# Editing a nanobody against a YbjN domain-containing protein

The starting design was a 117-residue nanobody modelled against the strands and neighboring loops of a YbjN domain-containing protein from a Thermoleophilaceae bacterium. All structures and binding effects described here were computed, not measured.

Target sequence: MAAVDLVHDYISALPGESRRLAHTEWGVTVPADQAEGWPLDIGLRIHEGLLRVQAFAASADEAFDPWLLLHWNRQTRMARFSCTRDRDIWVQADLPVTQLDEERIDALLGLVAEGAGVVRRFRAAAHEHSA

Starting nanobody, numbered sequentially along the chain: QVQLQESGGGLVQPGGSLRLSCAASGFTSTPAAMRWYRQAPGEEREFVAFISIGDGYTNYADSVKGRFTISRDNGKNTLYLQMNSLKPEDTAVYFCVATDPFGRESWGQGTQVTVSS

In silico complex, binder last:
């Protein structure tokens, strides 16, 4: 079974909001009440032999210490925190397409969603203390 | 493909106000966030303002805090930047940017704001 078909079959069976965005791209939206404040848009893309699962977690602001993300990366498995030049915080995970199965795709989605939630909870707490 | 079109720029005196608009179309999914950037001649582009589409959380560059307000309409297809107390250093081309779920940015063509003294 082609990797694209495997991911598509998995996404099509998910409850909730999901969409095919392009031939090798999918989106899953976690509702606000399950995503720590606002909807979480998770992207899945096959490119150059990898399935990448990723989400924009939150923007960094003055109260958010980017060195904390590097410290947290010591504890993560499979997923990682990263930032853009504009200091947006992302959670990303990759899996070779040769290793895809339903269980592993599901695990990547869960890790990315959990990581985004951690960032969002921390940022909300930092805002309250910086007032 | 996402299409962004800015409008509302122009010539304004220091201390004046402008409201920029960004019309968005062609989205295949709701973007996670939208932003305004600006670029003055000979300079690198600079972040101005951010809005999270979900909960309306906003953030601003220090240089514009208290003077600029980012917002969007109830229809969710138009982004605004209200610019008050404009200064000559606010002179730039202003760009609207949307980020898709994969971190790819879609940029508008820009609208010129000139604050002349």

In CDR3, Phe102 lay against target Leu21, Glu25, Gly43, Leu44 and Arg45, with a backbone hydrogen bond to Gln54, while binder Arg104 formed a salt bridge with target Glu25. Binder Arg35 and Tyr37 engaged the target's acidic Asp88 and Asp86, respectively. In CDR2, Phe50 rested on target Ser59, Asp55 on target Trp38, and Tyr57 on target Arg123 and His127.

Each round edited the template, meaning the best nanobody so far.

## Round 1: Asp55Phe, Phe102Arg and Gly103Ile

Together, Asp55Phe, Phe102Arg and Gly103Ile underperformed in silico, and no reliable pose emerged. Replacing the well-packed Phe102 ring with a positive charge near target Arg45 may have hurt, but the edits were not separated.

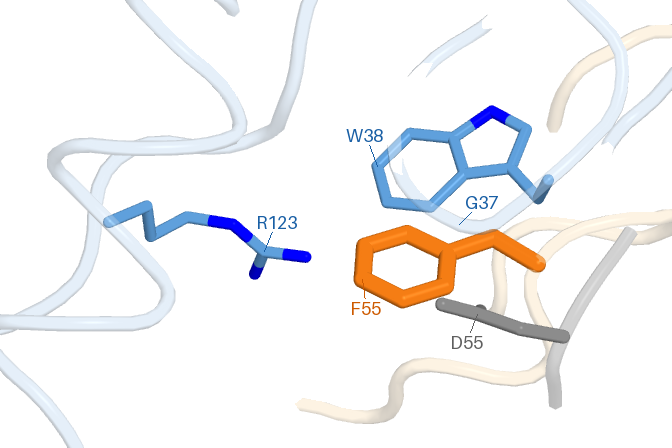
Asp55Phe, overlaid on the template's pose, with the old side chain gray, the new one orange and target Gly37, Trp38 and Arg123 blue. Dashes in these pictures mark polar contacts in a single prediction; the text follows the consensus of the predictions, so the two can differ.

## Round 2: Ser52Thr

Predicted affinity fell with Ser52Thr. This CDR2 serine had no consistent target contact and the variant could not be placed with confidence, so contacts did not explain the loss.

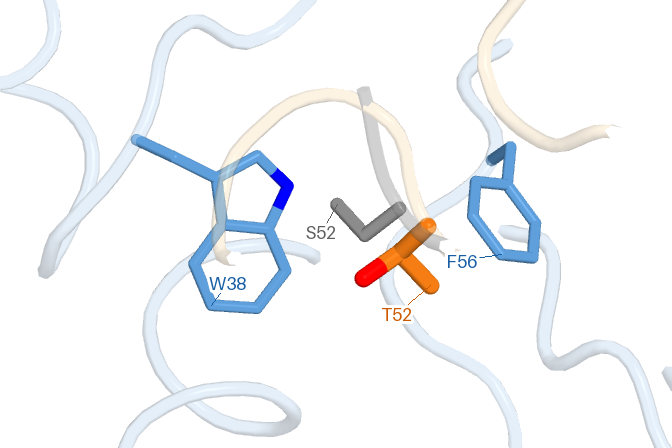
Ser52Thr with target Trp38 and Phe56.

## Round 3: Arg104Glu

Arg104Glu was disfavored by the calculation. The arginine had paired with target Glu25 while sitting near the like-charged Arg45. The variant's pose was uncertain, but the result suggested that attraction to Glu25 mattered more than repulsion from Arg45.

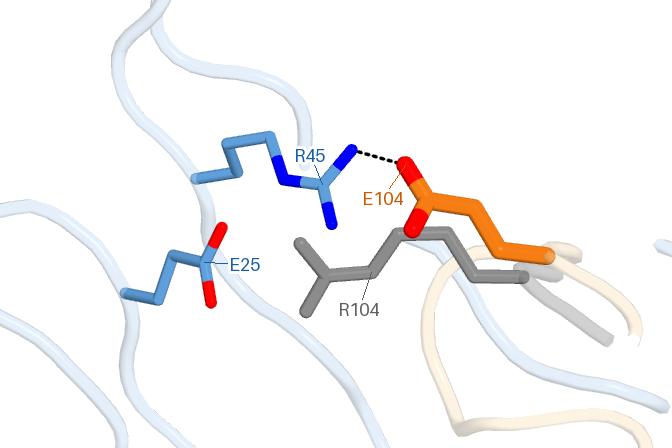
Arg104Glu with target Glu25 and Arg45.

## Round 4: Thr28Ile, Ser29Asp and Gly54Phe

With Thr28Ile, Ser29Asp and Gly54Phe, the nanobody was expected to be a weaker binder. Its Thr28 backbone had hydrogen-bonded to target Arg19, while Ser29 grazed target Arg19 and Leu21, and Gly54 grazed target Trp38. Added bulk or charge may have fitted poorly, though no dependable pose showed where.

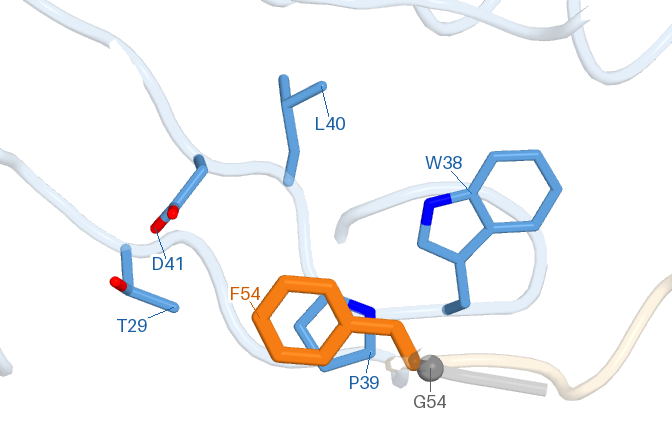
Gly54Phe, overlaid on the template's pose, near target Trp38, Pro39 and Asp41.

## Round 5: Asp55Asn

The Asp55Asn variant was predicted to bind more weakly. Aspartate had rested against target Trp38, whereas the variant had no trustworthy placement. Asparagine keeps nearly the same shape, so the lost negative charge was a plausible cause.

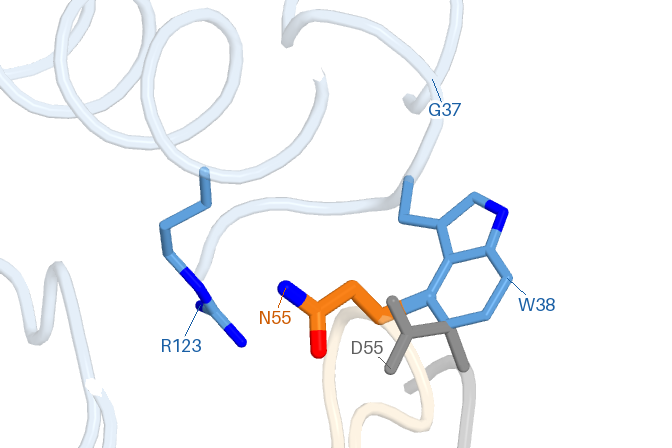
Asp55Asn with target Gly37, Trp38 and Arg123.

## Round 6: Tyr57Phe, Pro101Leu and Phe102Gln

The calculation disfavored Tyr57Phe, Pro101Leu and Phe102Gln as a set, leaving the pose unresolved. The binder lost a hydroxyl near target Arg123, a loop-stiffening proline and the ring against target Leu21 and Leu44. Polar glutamine may have replaced that ring poorly, though any of the edits could have contributed.

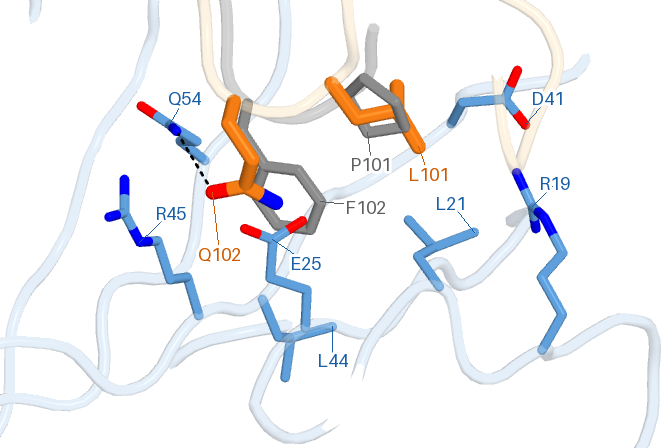
Phe102Gln and Pro101Leu near target Leu21, Glu25, Leu44 and Gln54.

## Round 7: Ser52Ile, Asn59Asp and Pro101Trp

Combining Ser52Ile, Asn59Asp and Pro101Trp lowered predicted affinity. Binder Ser52 and Asn59 had lacked stable partners, and Pro101 had only brushed target Leu21, Gly43, Gln54 and Trp90. Tryptophan might have been too large there, but without a reliable model the cause stayed open.

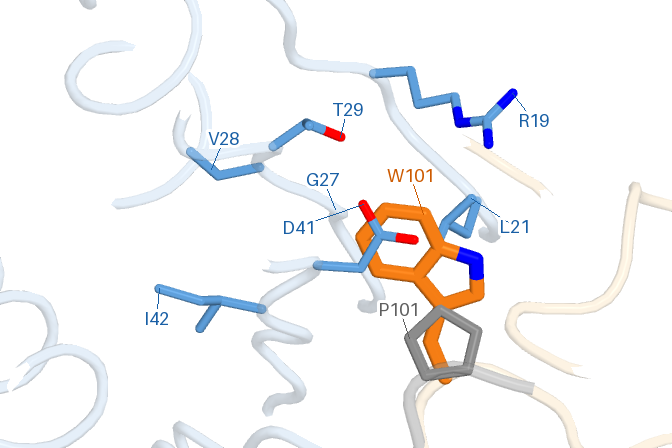
Pro101Trp near target Leu21, Gly27 and Asp41.

## Round 8: Gly54Phe, Tyr57Asp and Asn59Tyr

The variant carrying Gly54Phe, Tyr57Asp and Asn59Tyr underperformed in silico and could not be positioned reliably. CDR2 gave up both a flexible glycine and the ring lying on target Arg123 and His127, and either might have mattered. The starting design remained the template.

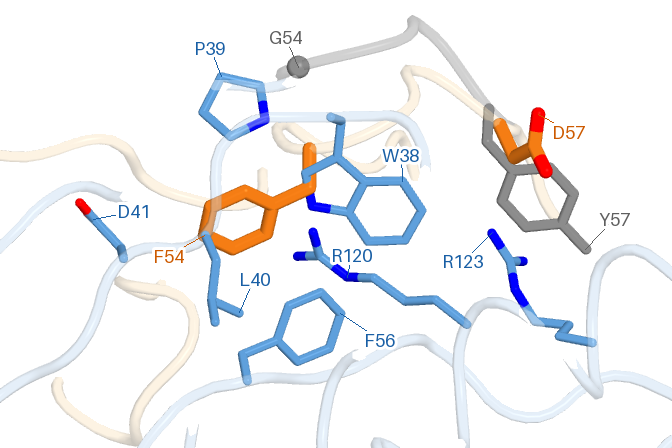
Tyr57Asp and Gly54Phe, overlaid on the template's pose, near target Trp38, Phe56 and Arg123.

## Round 9: Phe50Lys

Predicted affinity rose sharply with Phe50Lys. Phenylalanine had simply leaned on target Ser59. Lysine hydrogen-bonded to that serine and to the backbone of target Asp86, and formed a salt bridge with target Asp88. A flexible, positive side chain apparently suited this polar, acidic patch much better than a nonpolar ring.

Binder Ser52 also gained packing against target Phe56 and a hydrogen bond to target Ser59. This variant became the template.

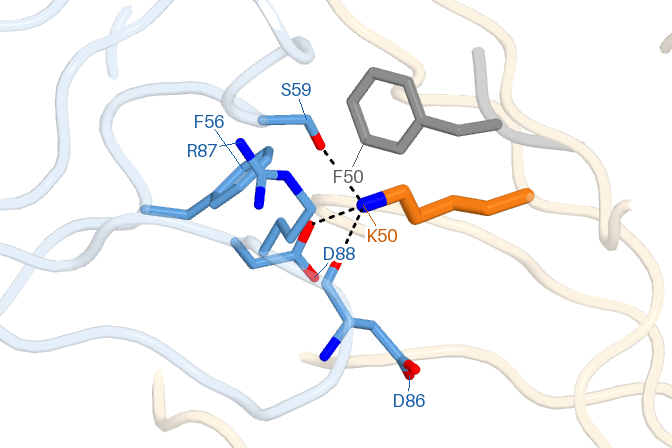
Phe50Lys near target Ser59, Asp86 and Asp88.

## Round 10: Tyr57Ser

Tyr57Ser was expected to give a weaker binder. In this template the tyrosine lay against target Ser59 and Asp61, whereas serine made only glancing contact with target Arg123. It was probably too short to preserve the packing.

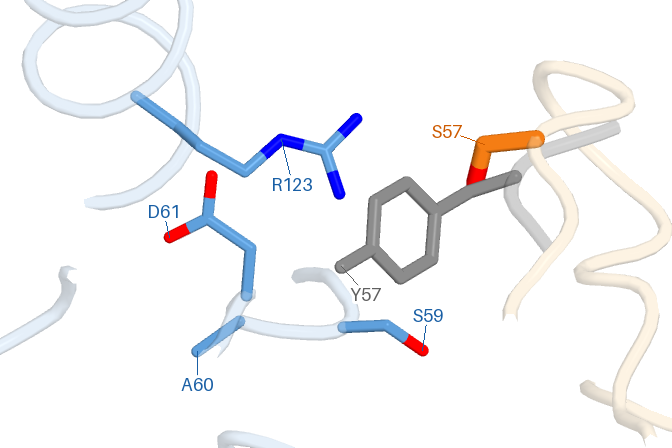
Tyr57Ser near target Ser59, Asp61 and Arg123.

## Round 11: Arg104His

With Arg104His, the nanobody was predicted to bind far more weakly. The salt bridge to target Glu25 disappeared, and histidine scarcely reached Glu25 or Arg45. Histidine is shorter and mostly neutral, so this result, like the earlier glutamate, pointed to a need for a long, positive side chain.

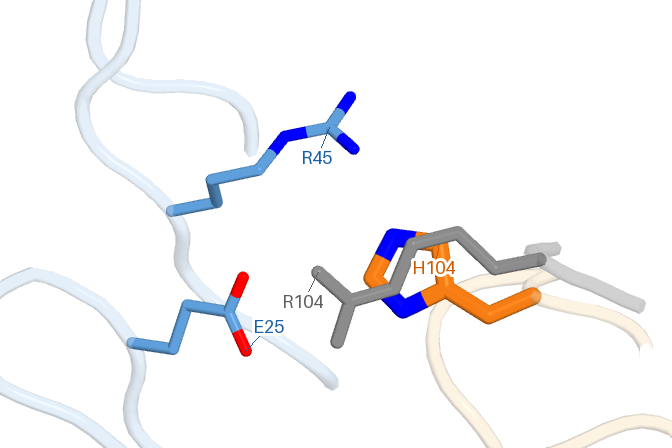
Arg104His with target Glu25 and Arg45.

## Round 12: Ser29Ala, Ser52Asn and Gly103Asn

Ser29Ala, Ser52Asn and Gly103Asn together outperformed the template in silico. Binder Ala29 settled against target Leu21, and Asn103 against target Trp90, where contact had been marginal. Asn52 kept serine's interactions with target Phe56 and Ser59. Closer packing on these hydrophobic residues may explain the gain, although no single edit could be credited. All three were carried forward.

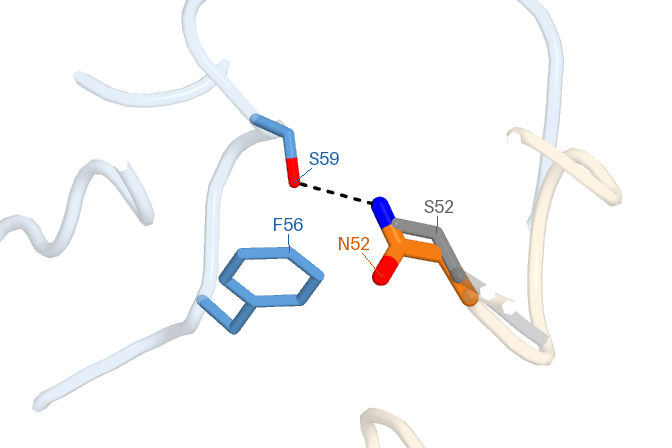
Ser52Asn with target Phe56 and Ser59.

## Round 13: Asp55Ser

Asp55Ser lowered predicted affinity. By now the aspartate both touched target Trp38 and formed a salt bridge with target Arg123. Serine kept only the packing, and a new contact between binder Arg35 and target Asp86 did not compensate. As with asparagine, losing the charge seemed costly.

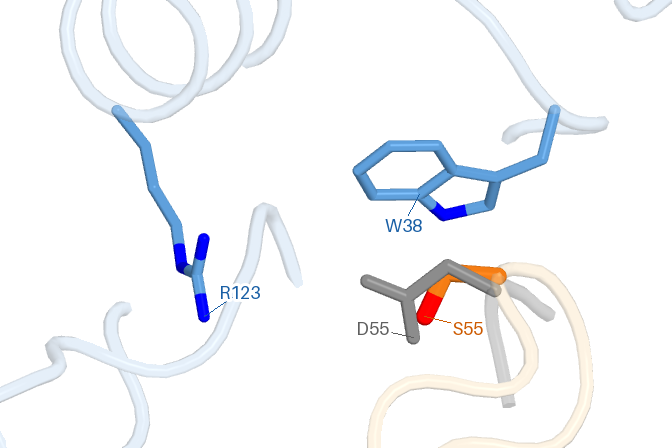
Asp55Ser with target Trp38 and Arg123.

## Round 14: Thr28Ala, Lys50Tyr and Phe102Met

The set Thr28Ala, Lys50Tyr and Phe102Met was strongly disfavored by the calculation. Binder Tyr50 rested on target Ser59 without lysine's hydrogen bonds or salt bridge. Met102 gained a backbone hydrogen bond to target Gln54 but lost target Leu21 and Arg45, and Ala28 had no lasting contact.

Elsewhere, binder Arg35 lost its salt bridge to target Asp86, and Asn52 left target Phe56 and Ser59 for Trp38. New packing on target Phe56 and His127 did not make up for this. The disrupted polar network was a likely contributor, though it was not tested alone.

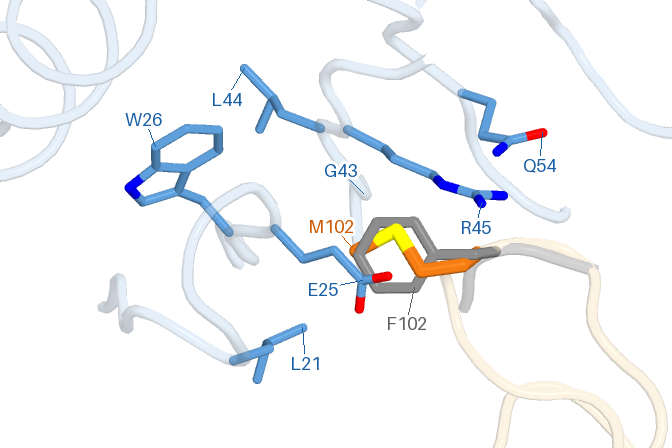
Phe102Met near target Leu21, Glu25, Leu44 and Arg45.

## Round 15: Asn52Arg, Asn103Glu and Arg104Gly

Predicted affinity fell steeply with Asn52Arg, Asn103Glu and Arg104Gly, and no credible pose remained. The replaced residues had engaged target Phe56, Ser59, Trp90 and Glu25. Losing the Glu25 salt bridge fitted earlier results at binder position 104, but the other edits may have added to the damage.

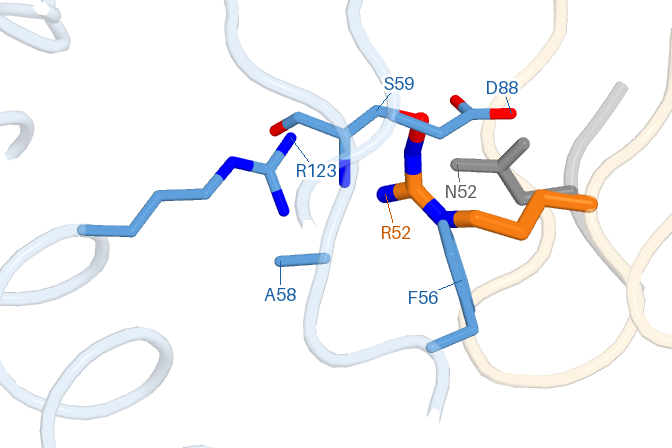
Asn52Arg near target Phe56, Ser59 and Asp88.

## Round 16: Pro101Ile

The Pro101Ile variant was predicted to bind more tightly. Proline had only skimmed target Gly43, Gln54 and Trp90, whereas isoleucine sat against Gly43. Glycine leaves open space on a strand's surface, which the branched side chain plausibly filled. Leucine and tryptophan had been tried only alongside other edits, so those losses had not ruled out a change here. The edit was kept.

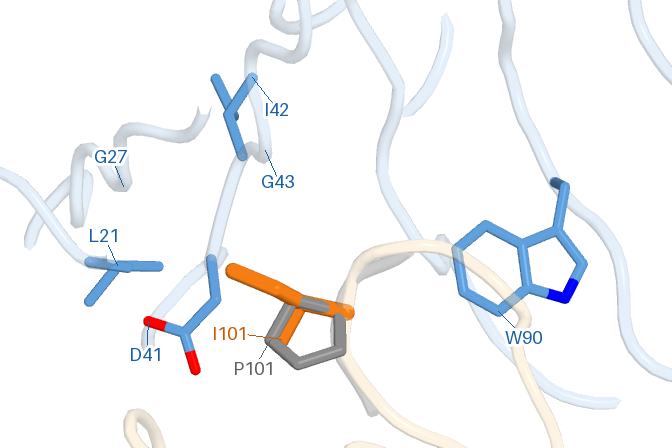
Pro101Ile near target Leu21, Gly43 and Trp90.

## The resulting design

The best design carried Ser29Ala, Phe50Lys, Ser52Asn, Pro101Ile and Gly103Asn. It had a confidently modelled interface and was expected to be a far stronger binder than the start.

Final sequence: QVQLQESGGGLVQPGGSLRLSCAASGFTATPAAMRWYRQAPGEEREFVAKINIGDGYTNYADSVKGRFTISRDNGKNTLYLQMNSLKPEDTAVYFCVATDIFNRESWGQGTQVTVSS

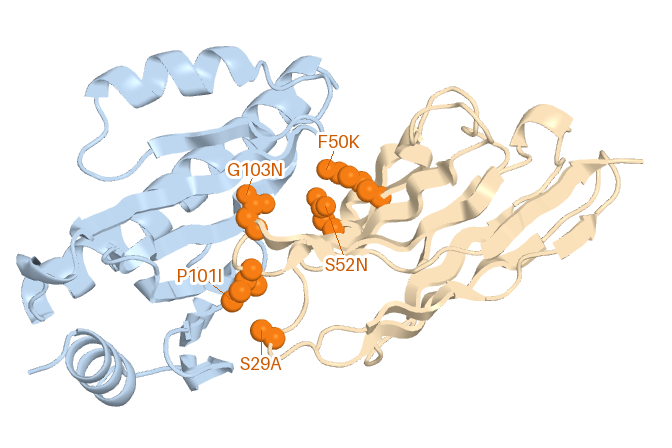
The final complex, with the target pale blue, the binder pale orange and side chains that differ from the start as orange spheres.

## What this target wants from a binder

The predictions favored positive side chains facing target Asp86 and Asp88, supplied by binder Lys50 and Arg35 and supported by a hydrogen bond from Tyr37. They also favored binder Arg104 opposite target Glu25 and binder Asp55 opposite target Arg123.

For packing, they favored aromatic rings at binder positions 57 and 102, although Phe102 was never changed alone, and isoleucine at 101 over target Gly43. Binder Ala29, Asn52 and Asn103 were favored as a group.

The calculations argued against an aromatic ring at binder position 50, removing the charge at 55 or 104, and shortening Tyr57. Threonine at 52 was also disfavored, though only tested in the starting design.